Mutations in a nanobody directed at an actinomycete carrier domain-containing protein

The target is a carrier domain-containing protein from Actinomycetes, possibly a single domain of it: MSEMNSAAVKTGQTTSEWDPPFEATIRPYLPFLSPDSPLTGDADLPDLGLDSVGSVELLAALETAYGVRFKDDALKLENFASPDLIWRTLQEKTEPDD

The starting nanobody, numbered sequentially along its chain, is: QVQLVESGGGVVQAGGSLRLSCAASGSGVFIVRMAWYRQAPGNVRRLVAAIIPSLKKINYEDSVRGRFTISRDNAENTVSLQMNSLKPEDTAIYYCNVRWFDLVTGEHSDSWGQGTQVTVSS

Backbone model:
């Protein structure tokens, strides 16, 4: 039986390259984003309700989701301004954890 | 749920090679991370190699870097560990681990293989 929605089918979003676990992890931290609205790569996360406490919690949630740890230099506020920036930070500033 | 089937273990002389394979299956899941761990007698289970495809990340334990290669086949959701230049200290039970995301519930989980013995004789 072929696999539905495998990792190879991640490009269904028009503005981003992230995978389904990424968006599912971020959305709970965005109280002002309607469930019906798409999350775009350039979305202003603070405007969507991501505050400093939420940012710390989101960072930990992403570490758990992907089995990674963010490096110390990844903890700049600017890296959490939009989904595209967070995705890039995940790619560039993390290491797989044990 | 993700089910794992491991294969490829065995006995080999030092300097030899083995290839471990782990096939993952399941519906309604997204596989996030695939890894191999090993556990020598009297020791804790430790990471050998991990791959996170969407982040384009691969990591290796220092003692196997340059000798072991982790790879995956998207078409079959199979992760493999090619083990070259094997040493007696590589003797251990090797476990496949897959971290997956349930597309229905939005929850993450881990699945583990049953373990396969690798024995490297002098």

All structures and changes in binding described here are computed by a model that assesses predicted interfaces; none is measured.

The first mutant carries Arg99→Pro, Phe101→Leu and Glu107→Leu, all in CDR3. In the starting template, Arg99 hydrogen-bonds to the backbone of target Thr64, Phe101 rests against target Pro21 and Ala24, and Glu107 has no lasting contact. Predicted affinity falls. Leu101 keeps the partners of the phenylalanine, while Pro99 and Leu107 do not engage the target. Proline may distort the base of the loop, although the three effects cannot be separated.

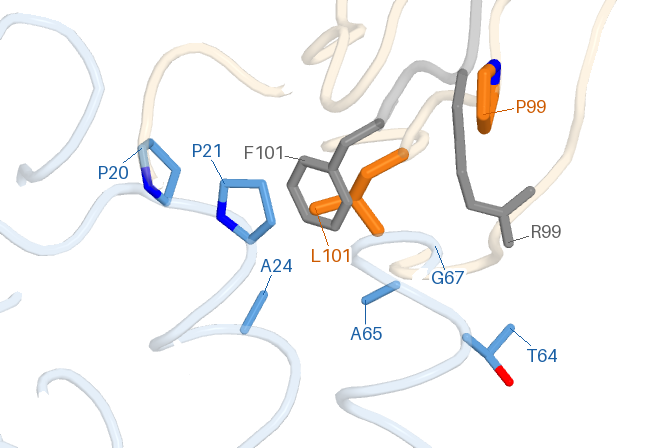
Phe101→Leu and Arg99→Pro near target Pro21, Ala24 and Thr64, with old side chains gray, new ones orange and target residues blue. Throughout, dashed lines are the polar contacts of just the one model drawn; the text goes by what most predictions agree on, which may be fewer bonds.

Ser54→Gln and Asn59→Pro alter CDR2, where Ser54 hydrogen-bonds to target Asp19 and touches target Trp87, and Asn59 lies against target Pro96. By the model, this mutant is much less likely to bind. No reliable complex emerges, so its contacts are unknown. Glutamine may crowd the serine's site, or proline may disturb the strand leaving CDR2.

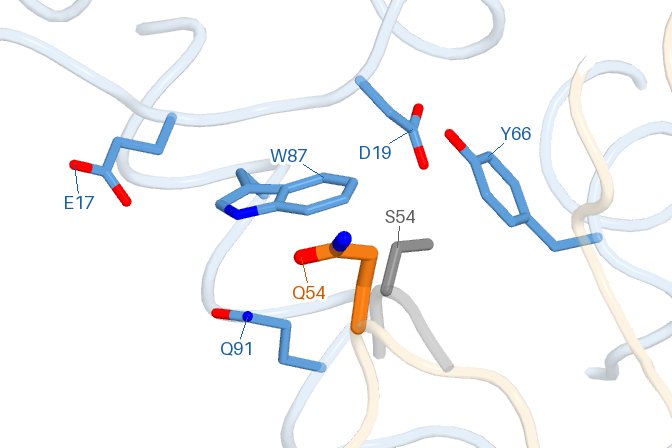
Ser54→Gln with target Asp19, Tyr66 and Trp87.

Ile52→Leu in CDR2 is paired with Phe101→Arg in CDR3. Ile52 contacts target Pro96, and Phe101 covers target Pro21 and Ala24. Predicted binding is far weaker, and the model cannot place the nanobody with confidence. A charged side chain on a nonpolar patch is a plausible cause, but the leucine may also contribute.

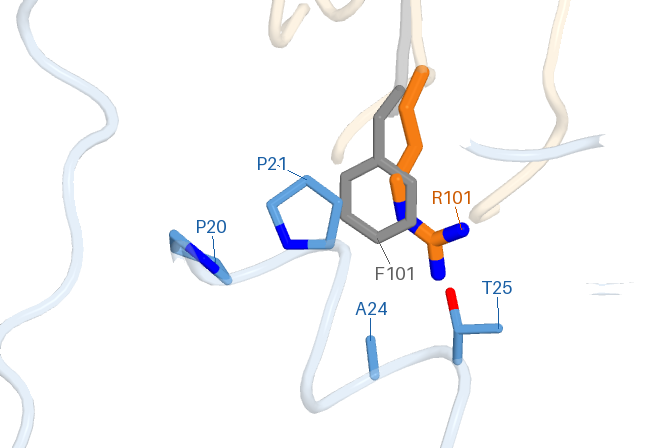
Phe101→Arg with target Pro20, Pro21, Ala24 and Thr25.

Arg99→Ile alone replaces the CDR3 side chain that hydrogen-bonds to the backbone of target Thr64. Predicted affinity rises, and this mutant becomes the template. Ile99 only grazes target residues Thr64 to Gly67. Elsewhere in the nanobody, framework Leu47 meets target Pro96, and Arg33 loses its hydrogen bond to the backbone of target Asp97. The contacts do not clearly explain the gain, which may come from removing a long, charged side chain from the interface edge.

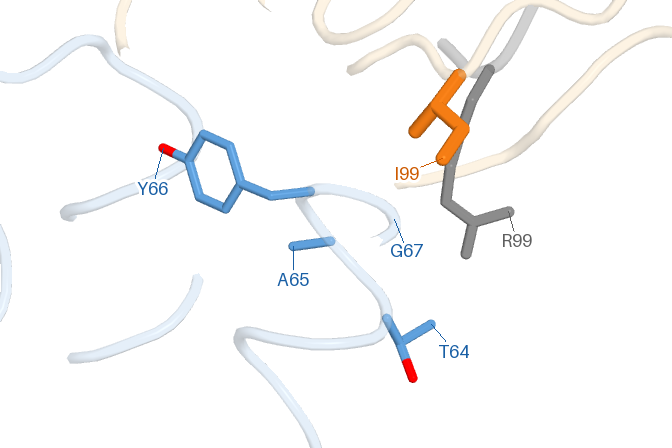
Arg99→Ile with target Thr64, Ala65, Tyr66 and Gly67.

Ser54→Arg and Gly106→Lys add positive charge to CDR2 and CDR3. Ser54 sits against target Asp19 and Trp87, and Gly106 brushes target Ala24. Predicted affinity drops sharply. Arg54 stays beside both residues but trades the hydrogen bond to Asp19 for one to the backbone of target Trp18, while Lys106 finds no stable partner. Nanobody Arg33, Leu47 and Ala50 actually gain contacts along the target's C-terminal tail. Excess bulk at position 54, or loss of the flexible glycine, may outweigh these.

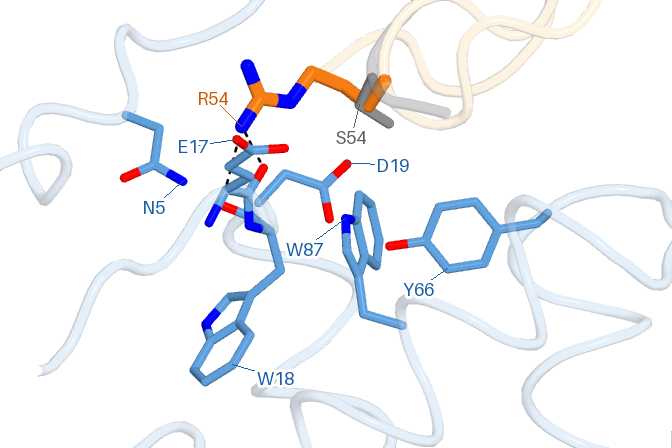
Ser54→Arg with target Glu17, Trp18, Asp19 and Trp87.

The next mutant combines Val32→Trp in CDR1 with Asn59→Ala in CDR2. Val32 fits against target Pro21 and Tyr66, and Asn59 against target Pro96. The model rates binding as far less likely and settles on no dependable arrangement. Tryptophan may be too large for the space the valine fills, and alanine offers Pro96 little surface.

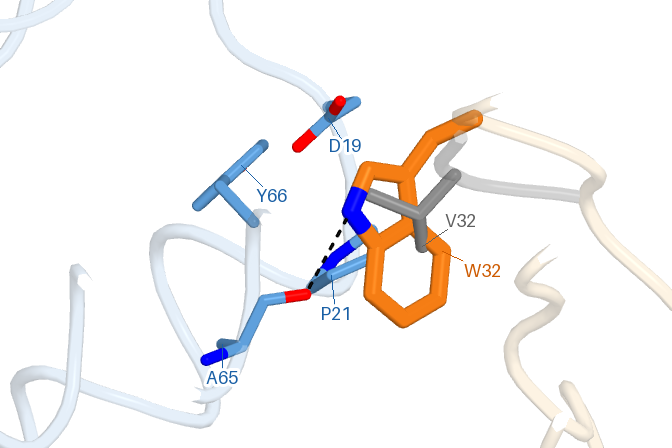
Val32→Trp with target Asp19, Pro21, Ala65 and Tyr66.

Val32→Ile, Lys57→Leu and His108→Phe change one residue in each CDR. Val32 touches target Pro21 and Tyr66, Lys57 hydrogen-bonds to target Thr94 and the backbone of target Gln91, and His108 lies on target Pro21 and Ala65. Predicted binding is stronger, and all three mutations enter the template. Ile32 and Phe108 keep their predecessors' partners, whereas Leu57 gives up the hydrogen bonds and leans on target Pro96. Nanobody Arg33 regains its bond to the target Asp97 backbone, and Ala50 also meets Pro96. Better nonpolar coverage of the two prolines is a likely reason, though no single mutation can be credited.

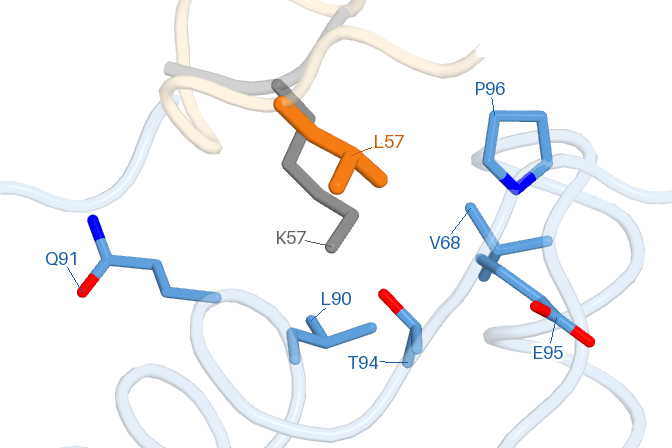
Lys57→Leu with target Gln91, Thr94, Glu95 and Pro96.

Asn59→Trp is tested with Ser109→Gly. Asn59 borders target Pro96, while Ser109 in CDR3 makes no persistent contact. Predicted affinity is higher, and the template takes on both mutations. Trp59 lies against Pro96, and Gly109 remains out of contact. An indole offers a proline ring a broad, flat face, which could account for the gain, but an effect of glycine on the loop is not excluded.

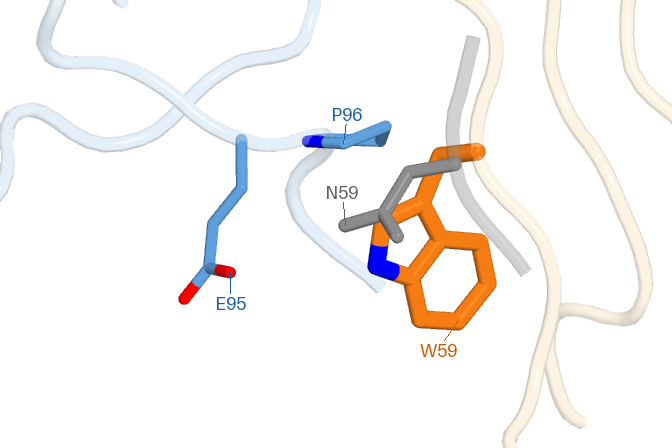
Asn59→Trp with target Glu95 and Pro96.

Lys56→Tyr changes a CDR2 residue with no regular partner, and the accompanying Phe101→Pro replaces the ring that now spans target Pro20, Pro21 and Ala24. This mutant is much less likely to bind, by the model, and its position on the target is uncertain. Proline removes the aromatic surface and constrains the CDR3 backbone, making it the more probable cause, though it is not tested alone.

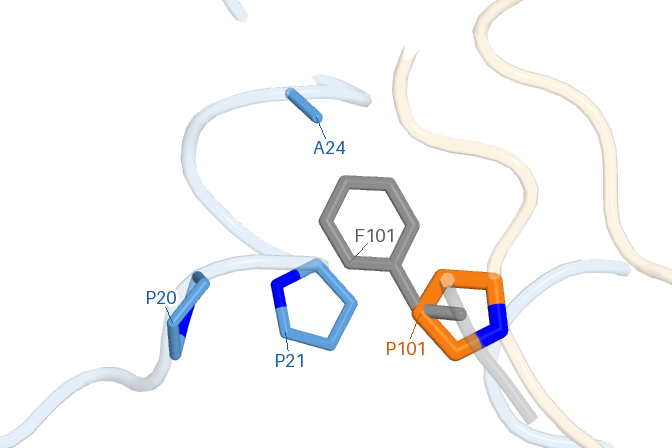
Phe101→Pro with target Pro20, Pro21 and Ala24, the mutant overlaid on the template's pose.

Leu103→Met changes the CDR3 residue that touches target Pro20. Predicted affinity is essentially unchanged, and the template keeps leucine. Met103 makes the same contact, suggesting that either medium-sized nonpolar side chain serves here.

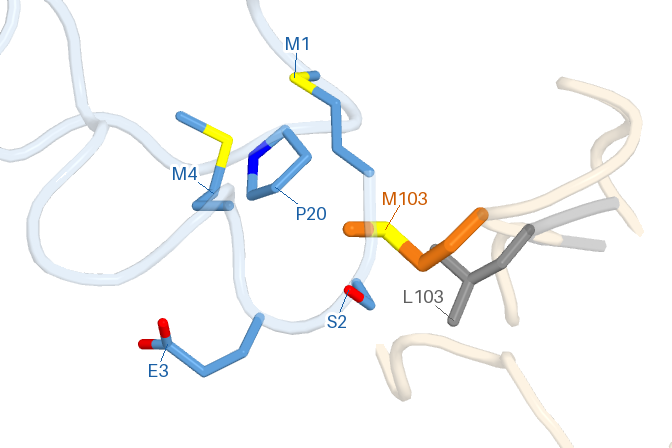
Leu103→Met with target Pro20 and the N-terminal residues Met1 to Met4.

Phe30→Tyr adds a hydroxyl to the CDR1 ring lying along target Asp19, Pro20 and Pro21. Predicted binding stays about level, so phenylalanine is retained. Tyr30 preserves these contacts and hydrogen-bonds to Asp19, and nanobody Ile32 now reaches target Ala65. The new bond may do little more than replace bonds to water.

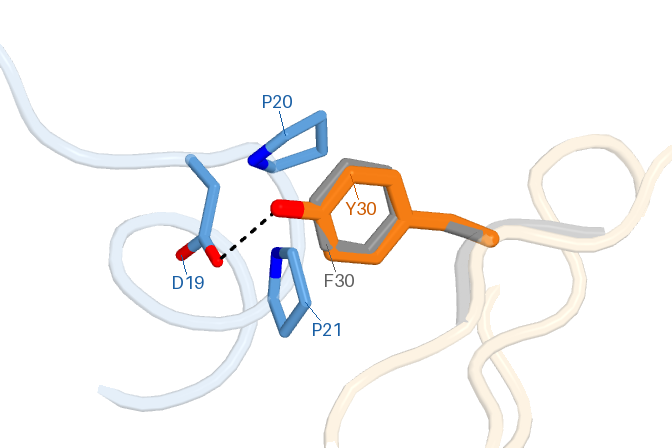
Phe30→Tyr with target Asp19, Pro20 and Pro21.

Ile32→Thr, Arg33→His and Leu57→Glu are introduced together. Ile32 contacts target Pro21 and Tyr66, Arg33 hydrogen-bonds to the backbone of target Gly67 and Asp97, and Leu57 rests on target Pro96. The result is a large fall in predicted affinity. Thr32 keeps its neighbors and bonds to the backbone of target Ala65, while His33 bonds to that of Tyr66 in place of the arginine's partners. Glu57 only skims target Thr94. Nanobody Ala50 loses Pro96, and Leu55 loses Tyr66. The new hydrogen bonds apparently cannot make up for a looser hold on the tail.

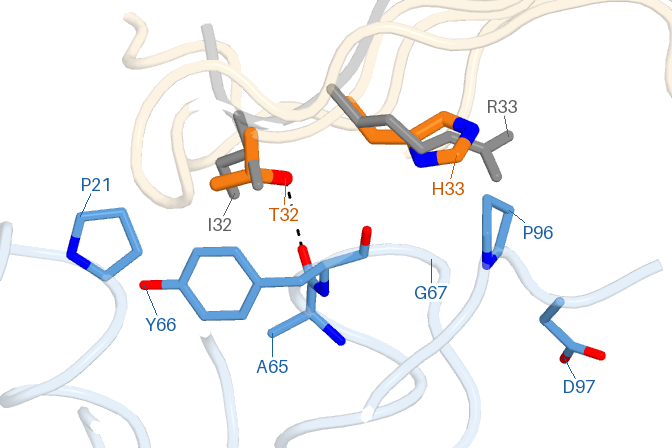
Arg33→His and Ile32→Thr with target Pro21, Ala65, Tyr66, Gly67 and Asp97.

Another mutant carries Ile32→Glu, Leu55→Phe and Leu57→Asp. Ile32 and Leu57 cover target Pro21 and Pro96, respectively, and Leu55 in CDR2 nestles among target Tyr66, Trp87, Leu90 and Gln91. Predicted binding is much weaker. Phe55 keeps the leucine's partners, but Glu32 brings a negative charge close to target Asp19, and Asp57 leaves Pro96 for a marginal contact with Gln91. Repulsion from this acidic target and the loss of nonpolar contact probably both contribute.

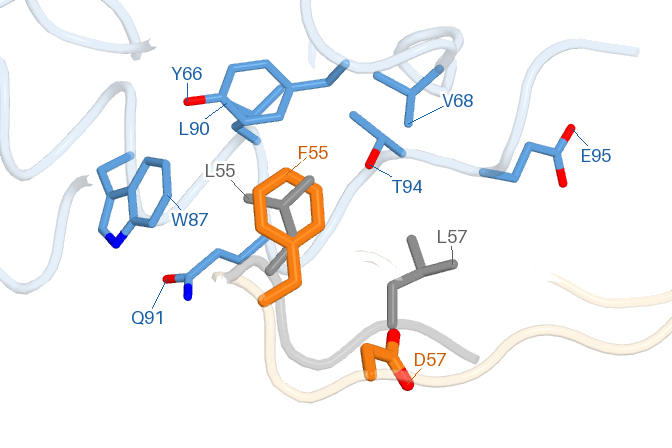
Leu55→Phe and Leu57→Asp with target Tyr66, Trp87, Leu90, Gln91 and Thr94.

Ile32→His and Ser54→Asn replace the residue against target Pro21 and Tyr66 and the one that hydrogen-bonds to target Asp19. Predicted affinity is far lower. Both new side chains keep the old contacts, and His32 adds a bond to the backbone of target Ala65. However, nanobody Arg33 lets go of target Asp97, and Ala50 of target Pro96. The local contacts do not explain the loss; the larger residues may shift the nanobody away from the tail.

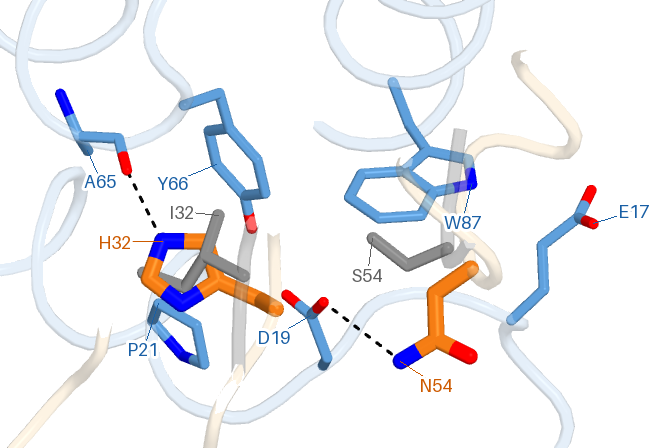
Ser54→Asn and Ile32→His with target Asp19, Pro21, Ala65, Tyr66 and Trp87.

Leu55→Thr and Leu57→Thr shorten the CDR2 side chains that face the target's Tyr66 and Trp87 patch and its Pro96, respectively. Binding becomes much less likely, by the model. Thr55 still touches target Leu90 and Gln91 but reaches neither aromatic ring, Thr57 remains on Pro96, and nanobody Ser54 fits less closely against target Asp19. Threonine is probably too short and polar to fill the site that Leu55 occupies, although position 57 may share in the loss.

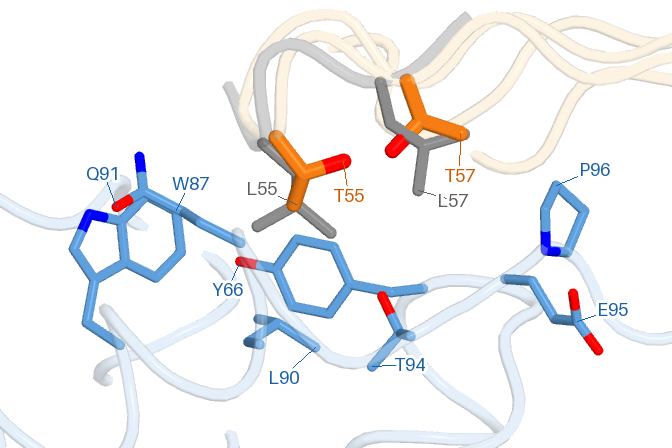
Leu55→Thr and Leu57→Thr with target Tyr66, Trp87, Leu90, Gln91 and Pro96.

Ser54→Gly removes the side chain that touches target Trp87 and hydrogen-bonds to target Asp19. Predicted affinity hardly moves, and serine stays in the template. Gly54 makes only glancing contact with target Asp19, Trp87 and Gln91. The serine's hydrogen bond therefore appears dispensable, and small size may matter more.

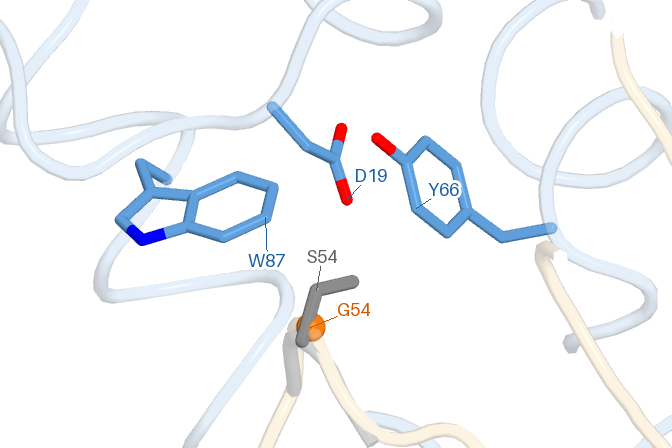
Ser54→Gly with target Asp19, Tyr66 and Trp87.

Ser54→Arg is combined with Ile99→Leu and Phe108→Val. Ser54 adjoins target Asp19 and Trp87, Ile99 lightly touches target Ala65 to Gly67, and Phe108 covers target Pro21 and Ala65. Predicted binding weakens greatly. Arg54 bonds to the backbone of target Glu17 and Trp18, and Leu99 settles against Tyr66. Val108 no longer reaches Pro21, and nanobody Leu47 loses target Asp98. Both mutants containing Arg54 fare poorly, consistent with limited room there, but the loss of the ring at 108 may matter too.

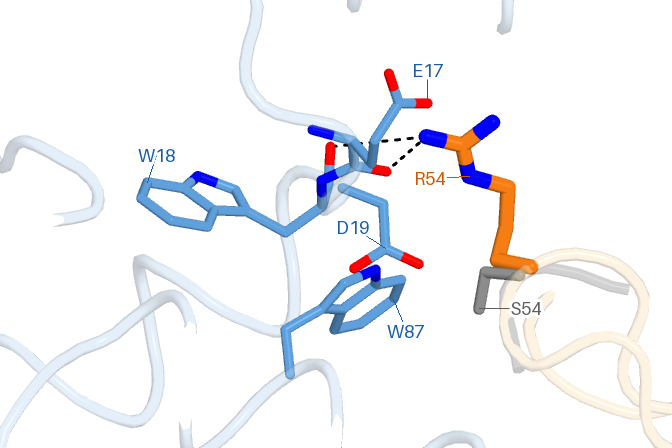
Ser54→Arg with target Glu17, Trp18, Asp19 and Trp87, the template overlaid on the mutant's pose.

Ser54→Pro places a rigid ring where the serine meets target Asp19 and Trp87. Predicted affinity is lower. Pro54 loses both partners and contacts target Tyr66 instead. Since glycine forgoes the same hydrogen bond without penalty, the likelier cause is proline's ring or its restriction of the CDR2 backbone.

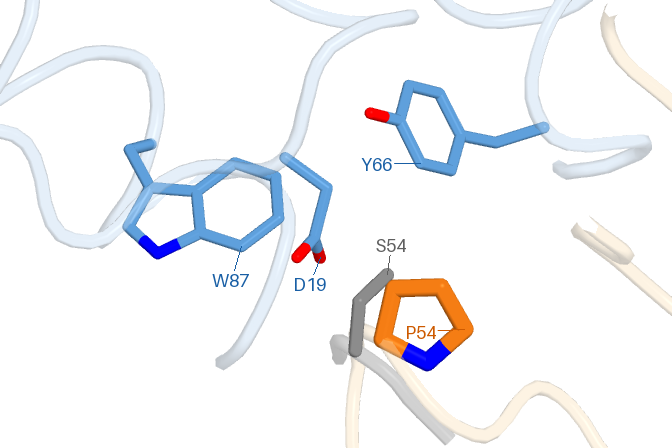
Ser54→Pro with target Asp19, Tyr66 and Trp87.

Ile99→Gln puts a polar residue where isoleucine skirts target Ala65, Tyr66 and Gly67. The mutant is about as likely to bind as the template, by the model, and is not carried forward. Gln99 hydrogen-bonds to the backbone of target Thr64 and Ala65. Its parity with isoleucine suggests that the earlier gain here owes more to removing arginine than to adding hydrophobicity.

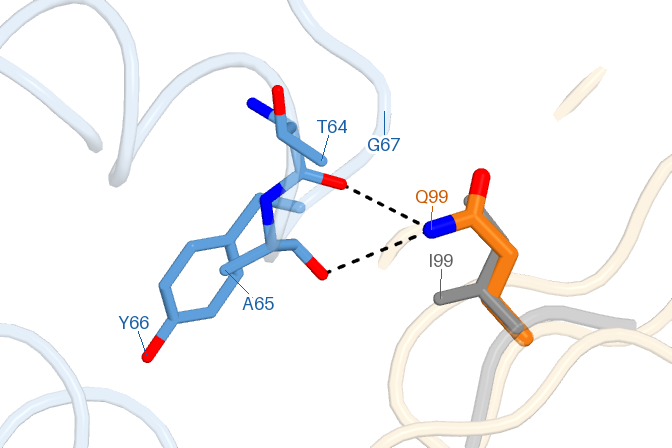
Ile99→Gln with target Thr64, Ala65, Tyr66 and Gly67.

The best design overall carries Val32→Ile, Lys57→Leu, Asn59→Trp, Arg99→Ile, His108→Phe and Ser109→Gly. Its predicted binding is much stronger than that of the starting nanobody, and its interface is modelled with confidence.

Its sequence is: QVQLVESGGGVVQAGGSLRLSCAASGSGVFIIRMAWYRQAPGNVRRLVAAIIPSLKLIWYEDSVRGRFTISRDNAENTVSLQMNSLKPEDTAIYYCNVIWFDLVTGEFGDSWGQGTQVTVSS

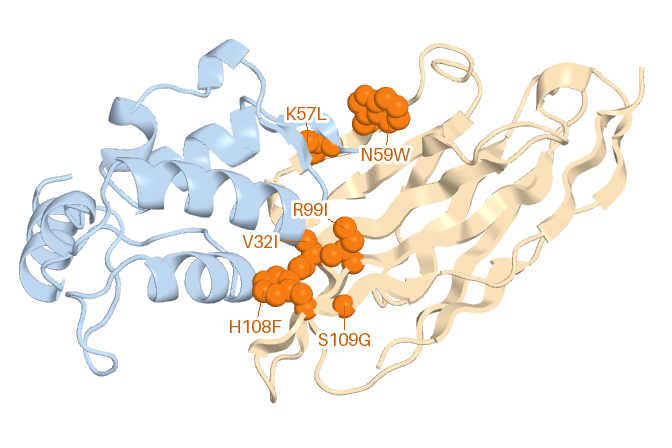
The whole final complex, with the target pale blue, the nanobody pale orange and side chains that differ from the start as orange spheres.

The predictions favor a binder that covers three largely nonpolar areas of this target. Around target Pro20, Pro21 and Ala24, they favor aromatic rings at nanobody positions 30, 101 and 108, a compact aliphatic residue such as isoleucine at 32, and leucine or methionine at 103. The site formed by target Tyr66, Trp87, Leu90 and Gln91 suits leucine at 55, with a small residue, serine or glycine, beside it at 54. At target Pro96, the preferred arrangement is leucine at 57 and tryptophan at 59, supported by nanobody Leu47 and Ala50, with Arg33 bonding to the backbone of target Gly67 and Asp97. Position 99 does best with an uncharged side chain, isoleucine or glutamine.

The predictions disfavor acidic residues at 32 and 57, polar or very bulky residues at 32, larger side chains at 54, shortened ones at 55 and 108, and proline at 54, 59, 99 and 101. Most of these are seen only in combined mutants, so their individual costs remain uncertain. Added hydrogen bonds alone bring no predicted gain, and well-fitted nonpolar contact appears to matter more.